# Mutating a minibinder against ribosome-recycling factor

The target was ribosome-recycling factor from Candidatus Berkelbacteria.

Target sequence: MEDPMLDKIIKDTRPKMEQAIDHFAQDIKSIHTGRSSASLVEDITVNHYNAMMPIKQVATITVPDANIIVVTPWDKGALQPIETAIRESGLQISPVNDGTAIRLVLPPMSTERRTELTKIIQKKAEEVRIALRTVREDAWKEVQRLEKANQITQDDKYRGEEQLNKMTSELNKKVDQIARHKETEIMSV

Starting minibinder: MSEERREEIRRIIAAIENIEALVVERIREVEESGGPDAEEQLAYLRQGLETLAANRAKYQRLLQ

The two are predicted to dock like this:
């Protein structure tokens, strides 16, 4: 027999953990891997006409060379908003605005730079693991409150703990997969 | 869907409509000037309008 109050806590917890993972995935997506691709910039959000939209919705993105990305908006008024969004994205590449398009030249990546970026990825992964632990702890406190108030049984509390631990382990594994994939991309160039 | 999210989507639709209007104006300017790259520029701008319209329709369906 499933308890509806316990099930609500569990159901509400997963989206919070997934949101933290999504923010992590976006953070490391901006880390330059030494390969030009539209994916490096396409999801950066731009404030244009008082609306936040991904770059791909206001511009064509082309990759004319292995180390060059060109962003050509259909509306020239988006040039400065796109330039600003790229500068603020943490990409660490200075965009060049020629009045028609924004050009990004990716610098070659040394072994020393690759090692530095790997350490940054590991730090960001640890930060998200801490965030997942905090979300789990908050949910666990709520389960404990319900049991102390006799709104769920002791067996329900232990089942909730097991479900929260399984969820956290699953999502930490996803964090590890995302981090290892990015590290592999950086080291393979 | 919350009213805050609905209002955000309405702003996006309005922004797309503003961009569409500017692209239409740009098309007219290119047609009148007739520079050496006019045909290529027009093809690019018309493709942009198609993409913008498709994106606008997507957001409009979310409001249904």
């Amino acid at each position: 027999m499933e308890d509806p109050m316990l099930d609500k806590i569990i159901k509400d917890t997963r989206p919070k953990m997934e949101q933290a993972i999504d923010h992590f995935a976006q953070d490391i997506k901006s880390i330059h891997t030494g390969r030009s691709s539209a994916s490096l910039v396409e999801d950066i959000t731009v404030n244009h006409y008082n609306a936040m939209m991904p770059i791909k919705q206001v511009a064509t993105i082309t990759v004319p060379d292995a180390n060059i990305i060109v962003v050509t908006p259909w509306d020239k008024g988006a040039l400065q908003p796109i330039e600003t969004a790229i500068r603020e994205s943490g990409l660490q590449i200075s965009p060049v605005n020629d009045g028609t398009a924004i050009r990004l030249v990716l610098p070659p990546m040394s072994t020393e730079r690759r090692t530095e970026l790997t350490k940054i990825i590991q730090k960001k992964a640890e930060e998200v693991r801490i965030a997942l632990r905090t979300v789990r702890e908050d949910a666990w406190k709520e389960v404990q409150r319900l049991e102390k108030a006799n709104q769920i049984t002791q067996d329900d509390k232990y089942r909730g703990e097991e479900q929260l631990n399984k969820m956290t382990s699953e999502l930490n594994k996803k964090v590890d997969q995302i981090a290892r994939h990015k590290e592999t991309e950086i080291m393979s160039v | 869907m919350s009213e805050e999210r609905r209002e955000e989507i309405r702003r996006i639709i309005a922004a797309i409509e503003n961009i569409e209007a500017l692209v239409v104006e740009r098309i007219r300017e290119v047609e009148e000037s007739g520079g050496p790259d006019a045909e290529e520029q027009l093809a690019y701008l018309r493709q942009g309008l198609e993409t913008l319209a498709a994106n606008r329709a997507k957001y409009q369906r979310l409001l249904q």

All structures and binding outcomes described here were computed by a predictive model, and none was measured.

## Step 1: N55D

N55D was predicted to bind far worse than the parent, the best design so far, which here was the starting sequence. Asn55, on the binder's second helix, had packed against the target's Gln57, and with aspartate no reliable pose emerged. The two side chains are nearly the same shape, so the likely problem was the new charge or the loss of the amide.

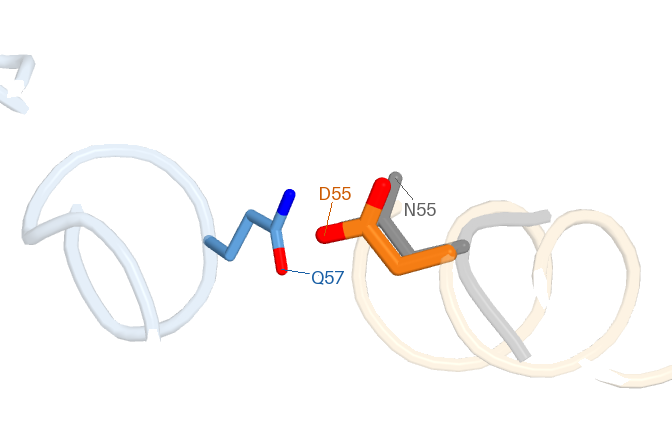
N55D laid onto the parent's pose beside target Gln57, with the old side chain in gray, the new one in orange and target residues in blue. In every panel, a dashed line is a polar contact in that particular model; the discussion ignores those that don't recur across predictions.

## Step 2: T51N

Predicted affinity was much lower with T51N. Thr51, also on the second helix, had rested against Trp74 in a target loop, whereas the mutant could not be placed with confidence. Threonine offers a methyl group to an indole ring, and the more polar asparagine probably made a poorer partner.

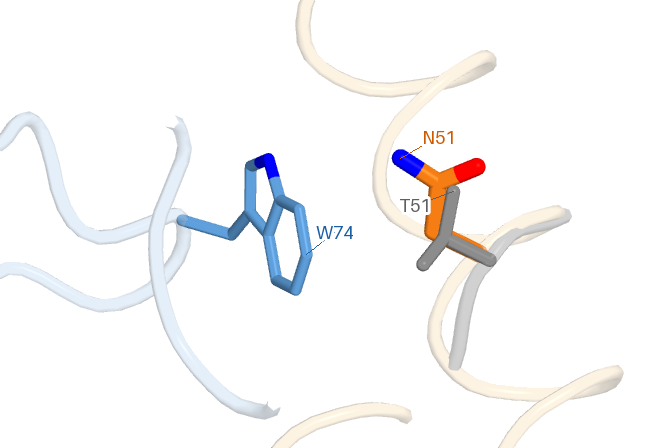
T51N and the target's Trp74.

## Step 3: R11Y

R11Y, on the first helix, was computed to be strongly unfavorable. Arg11 had only grazed the target's Asn50 and Ala51, yet tyrosine left the binding mode uncertain. Such light contacts did not explain so large a loss.

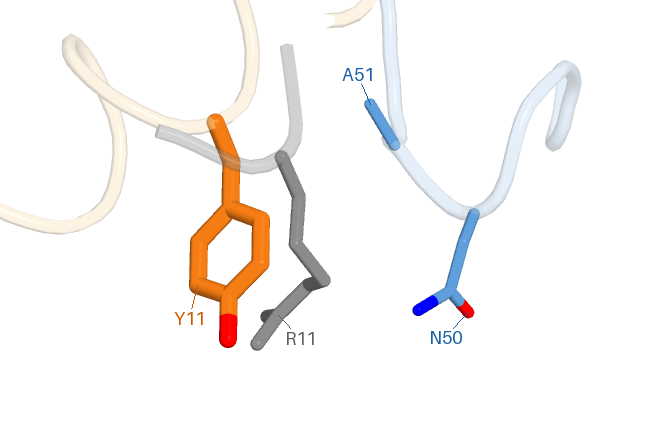
R11Y with target residues Asn50 and Ala51.

## Step 4: V23A

V23A was expected to hurt badly. From the first helix, Val23 had packed on the target's Trp74, and the alanine variant had no dependable pose. Removing two methyl groups plausibly left a gap beside the ring.

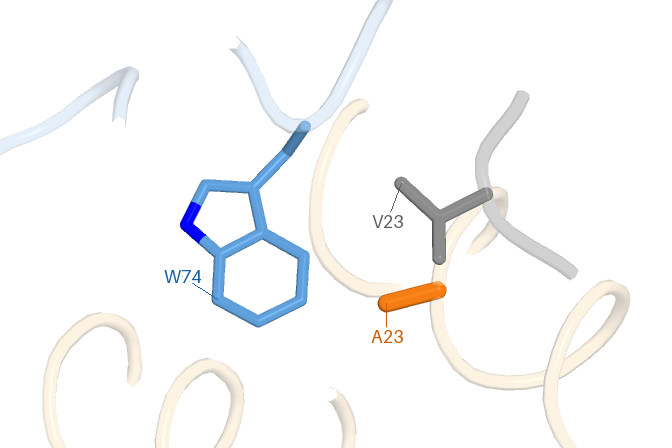
V23A next to target Trp74.

## Step 5: Y44D

Y44D was predicted to be very damaging. Tyr44, on the second helix, had lain against the target's Thr60, Thr72 and Trp74 and hydrogen-bonded to the Thr72 backbone. No convincing complex was found with aspartate. A short, charged side chain was probably ill suited to the neighborhood of a tryptophan, where it could lose contact with water and gain little in return.

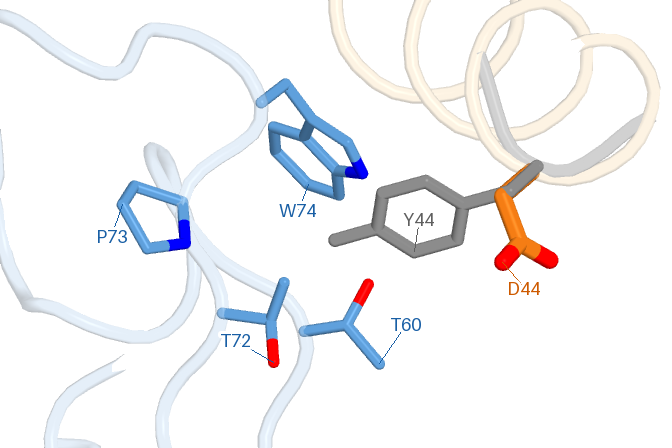
Y44D laid onto the parent's pose, with target Thr60, Thr72, Pro73 and Trp74.

## Step 6: I19P

With I19P, predicted affinity fell sharply. Ile19 had sat against the target's His48 and Tyr49, and the proline variant gave no trustworthy pose. The mutation probably spoiled a close fit to those rings. Proline also lacks the backbone NH needed in mid-helix, so it may have distorted the first helix as well.

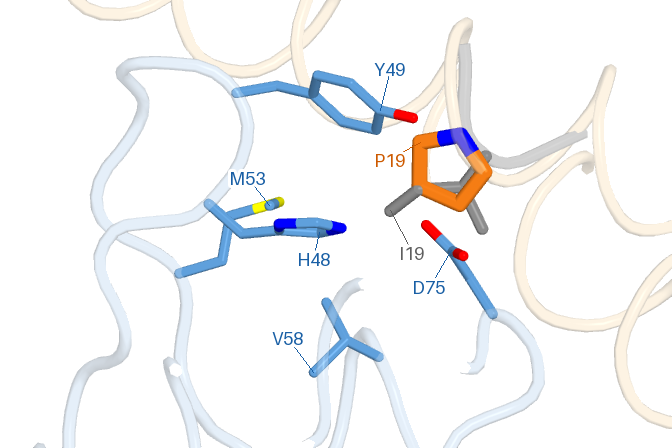
I19P laid onto the parent's pose, among target His48, Tyr49, Met53, Val58 and Asp75.

## Step 7: L45V

L45V was predicted to bind worse. Leu45, on the second helix, had only brushed the target's Trp74, but with valine the placement of the binder became uncertain. The contact alone hardly accounted for that. Valine is shorter and less suited to helices than leucine, so the cost may have arisen within the binder.

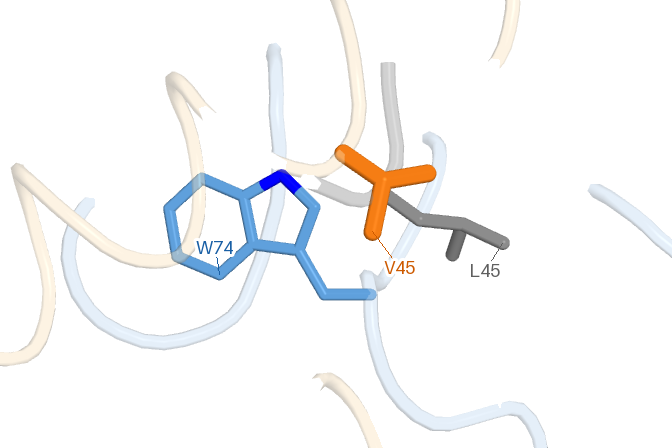
L45V near the target's Trp74.

## Step 8: Y59L

The computed effect of Y59L was highly unfavorable. Tyr59, late in the second helix, had both packed against the target's Gln57 and hydrogen-bonded to it. The mutant had no well-defined pose. Leucine has neither a flat ring nor a polar tip, and so presumably could not engage the glutamine amide in the same way.

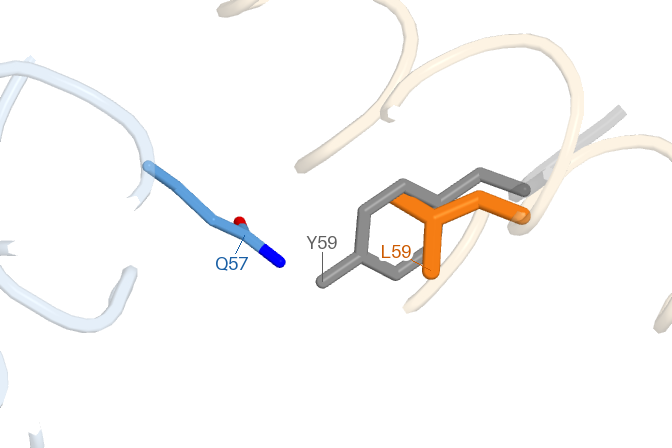
Y59L beside target Gln57.

## Step 9: L45G

L45G was predicted to be severely damaging, more so than valine at the same position. Leucine's glancing contact with the target's Trp74 again gave way to an unresolved pose. Glycine removes the side chain and loosens the backbone, so both results were consistent with Leu45 supporting the binder's own structure.

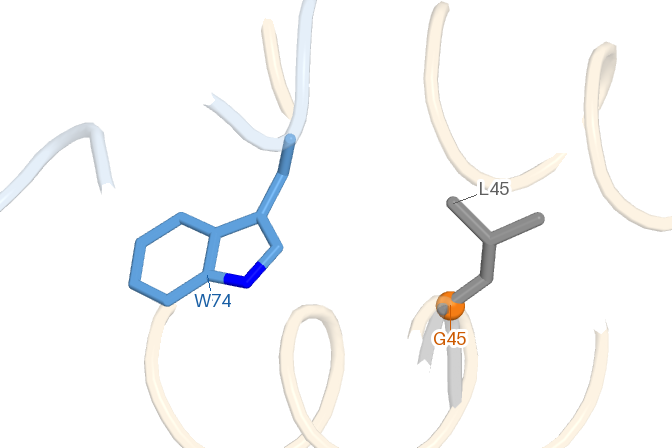
L45G laid onto the parent's pose, with target Trp74.

## Step 10: L22I

Predicted affinity was higher with L22I, and this variant became the parent. Leu22, on the first helix, had packed on the target's Tyr49. Isoleucine kept that contact and also touched Asp75, in the neighboring target loop. The two side chains are isomers, so the gain probably came from shape, with the branch nearer the backbone fitting better between the loops.

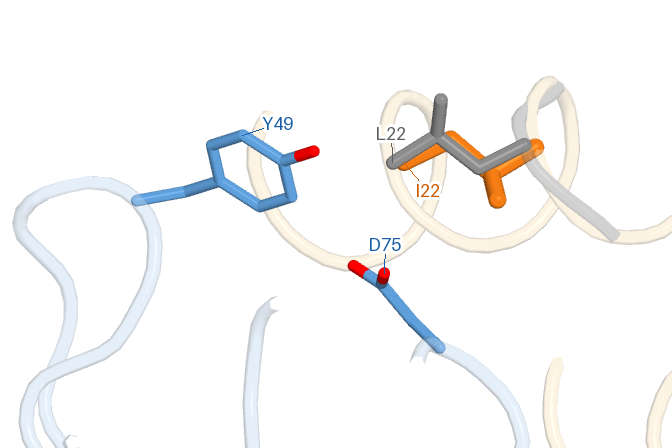
L22I with the target's Tyr49 and Asp75.

## Step 11: N18R

N18R was predicted to be advantageous and was carried forward alongside L22I. Like Asn18 before it, Arg18 lay against the target's Tyr49. Elsewhere on the first helix, the binder's Arg11 gained a hydrogen bond to the backbone of target Asn50. Arginine's long chain and flat, charged tip suit an aromatic ring, and it is also a better helix former than asparagine. Either property, or the new bond, could have contributed.

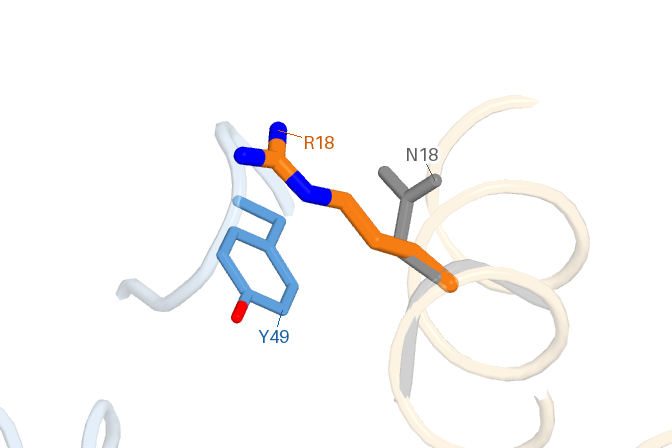
N18R against target Tyr49.

## Step 12: N55L

N55L was expected to hurt, and the parent was kept. Leucine packed on the target's Gln57 just as asparagine had, so no lost contact explained the result. Taken with N55D, it suggested that this position preferred a neutral polar amide to either a carboxylate or a hydrocarbon.

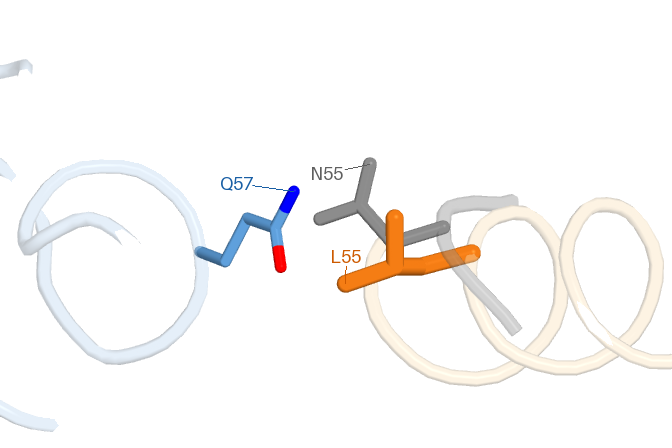
N55L and the target's Gln57.

## Step 13: V23I

The V23I mutant was predicted to bind worse than its parent. Isoleucine still met the target's Trp74, as valine had, but brought an extra carbon. Since the smaller alanine had also been computed to be unfavorable, the space beside the indole seemed closely matched to valine.

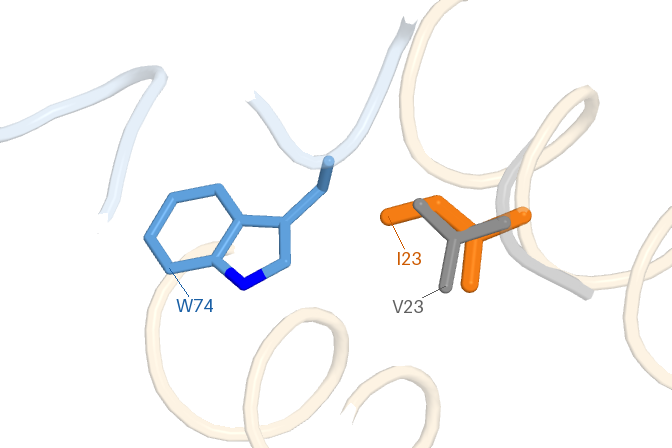
V23I beside target Trp74.

## Step 14: A38R

A38R was predicted to be tolerated, with essentially no change in affinity, and it was not retained. Neither alanine nor arginine at this second-helix position made a lasting contact with the target. The added length and charge apparently had nothing there to act on.

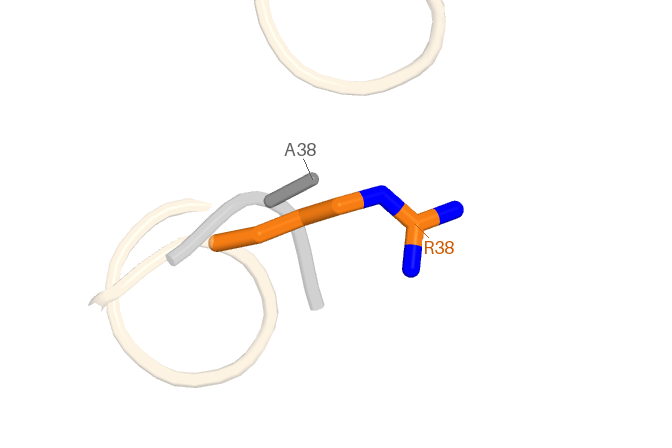
A38R, with no target residue close enough to be drawn.

## Step 15: Y59R

Y59R lowered the predicted affinity. Arginine preserved the hydrogen bond to the target's Gln57 but lost the packing that tyrosine had provided. Together with Y59L, this suggested that the position needed both features, a polar group to bond with the glutamine and a ring to lie against it.

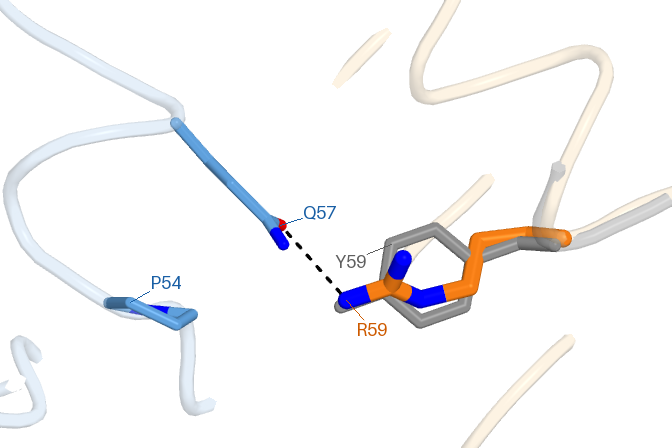
Y59R with target Pro54 and Gln57.

## Step 16: I19L

I19L was computed to be markedly unfavorable. In this parent, Ile19 had nestled against the target's His48, Tyr49 and Asp75, whereas the leucine variant had no credible pose. Leucine is just as large, similarly hydrophobic and comfortable in a helix, so the site probably depended on isoleucine's particular branching. The same mismatch of shape may have been part of the trouble with proline.

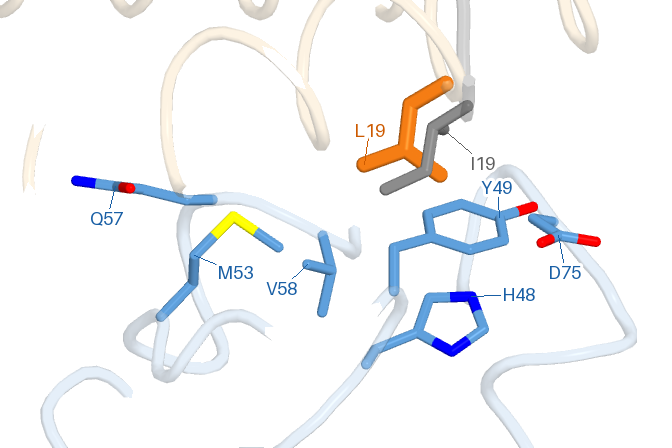
I19L among target His48, Tyr49, Met53, Gln57, Val58 and Asp75.

## Step 17: Y44I

Y44I was predicted to bind better and was adopted. Tyrosine had packed on the target's Thr60, Thr72 and Trp74 and hydrogen-bonded to the Thr72 backbone, while isoleucine only skimmed Thr60 and Trp74. The contacts therefore did not explain the gain, although they showed that the hydrogen bond was dispensable. A compact nonpolar side chain may have let the rest of the interface settle, without the charge that Y44D had introduced.

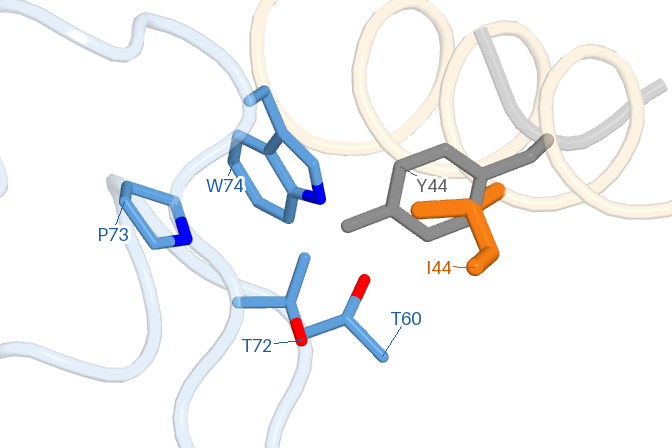
Y44I with the target's Thr60, Thr72, Pro73 and Trp74.

## The final design

The best design combined L22I, N18R and Y44I. It was predicted to bind far better than the starting minibinder, and its interface was modelled with confidence.

Final sequence: MSEERREEIRRIIAAIERIEAIVVERIREVEESGGPDAEEQLAILRQGLETLAANRAKYQRLLQ

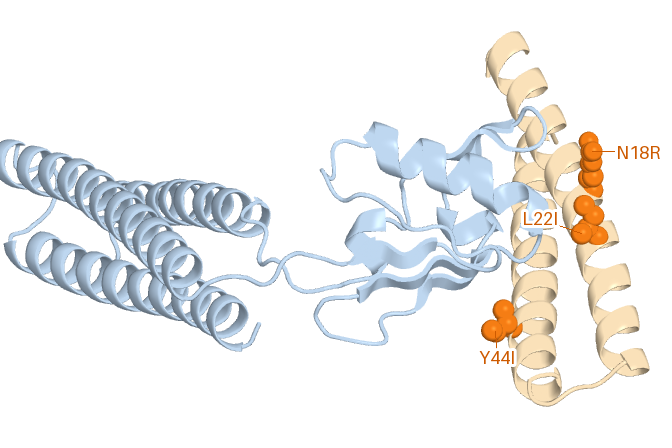
The final complex, with the target in pale blue, the binder in pale orange and the side chains that differ from the start as orange spheres.

## What the predictions favored against this target

The modelled interface centered on the target's Tyr49, Trp74 and Gln57. Around Tyr49, the predictions favored a closely fitted surface on the binder's first helix, with isoleucine at 19 also meeting His48, isoleucine at 22 reaching Asp75, and arginine at 18. Beside these, the binder's Ala15 and Ile12 covered target Met53, though neither was varied. Arginine was preferred to tyrosine at 11, where it ended up bonded to the backbone of target Asn50.

Against Trp74, the predictions favored modest, uncharged side chains: valine at 23, threonine at 51 and isoleucine at 44, joined by the untested Leu52. Leucine was the best residue tried at 45, perhaps for the sake of the fold. The target's Gln57 was best served by neutral polar partners, the amide of Asn55 and the ring and hydroxyl of Tyr59.

The changes to avoid, by these predictions, were aspartate at 44 or 55, proline or glycine at the helical positions tested, and even conservative swaps at 19 and 23. Adding charge at 38, away from the interface, brought no computed benefit. The binder's Arg26 remained close to the like-charged Lys76 of the target, a possible repulsion that no step examined.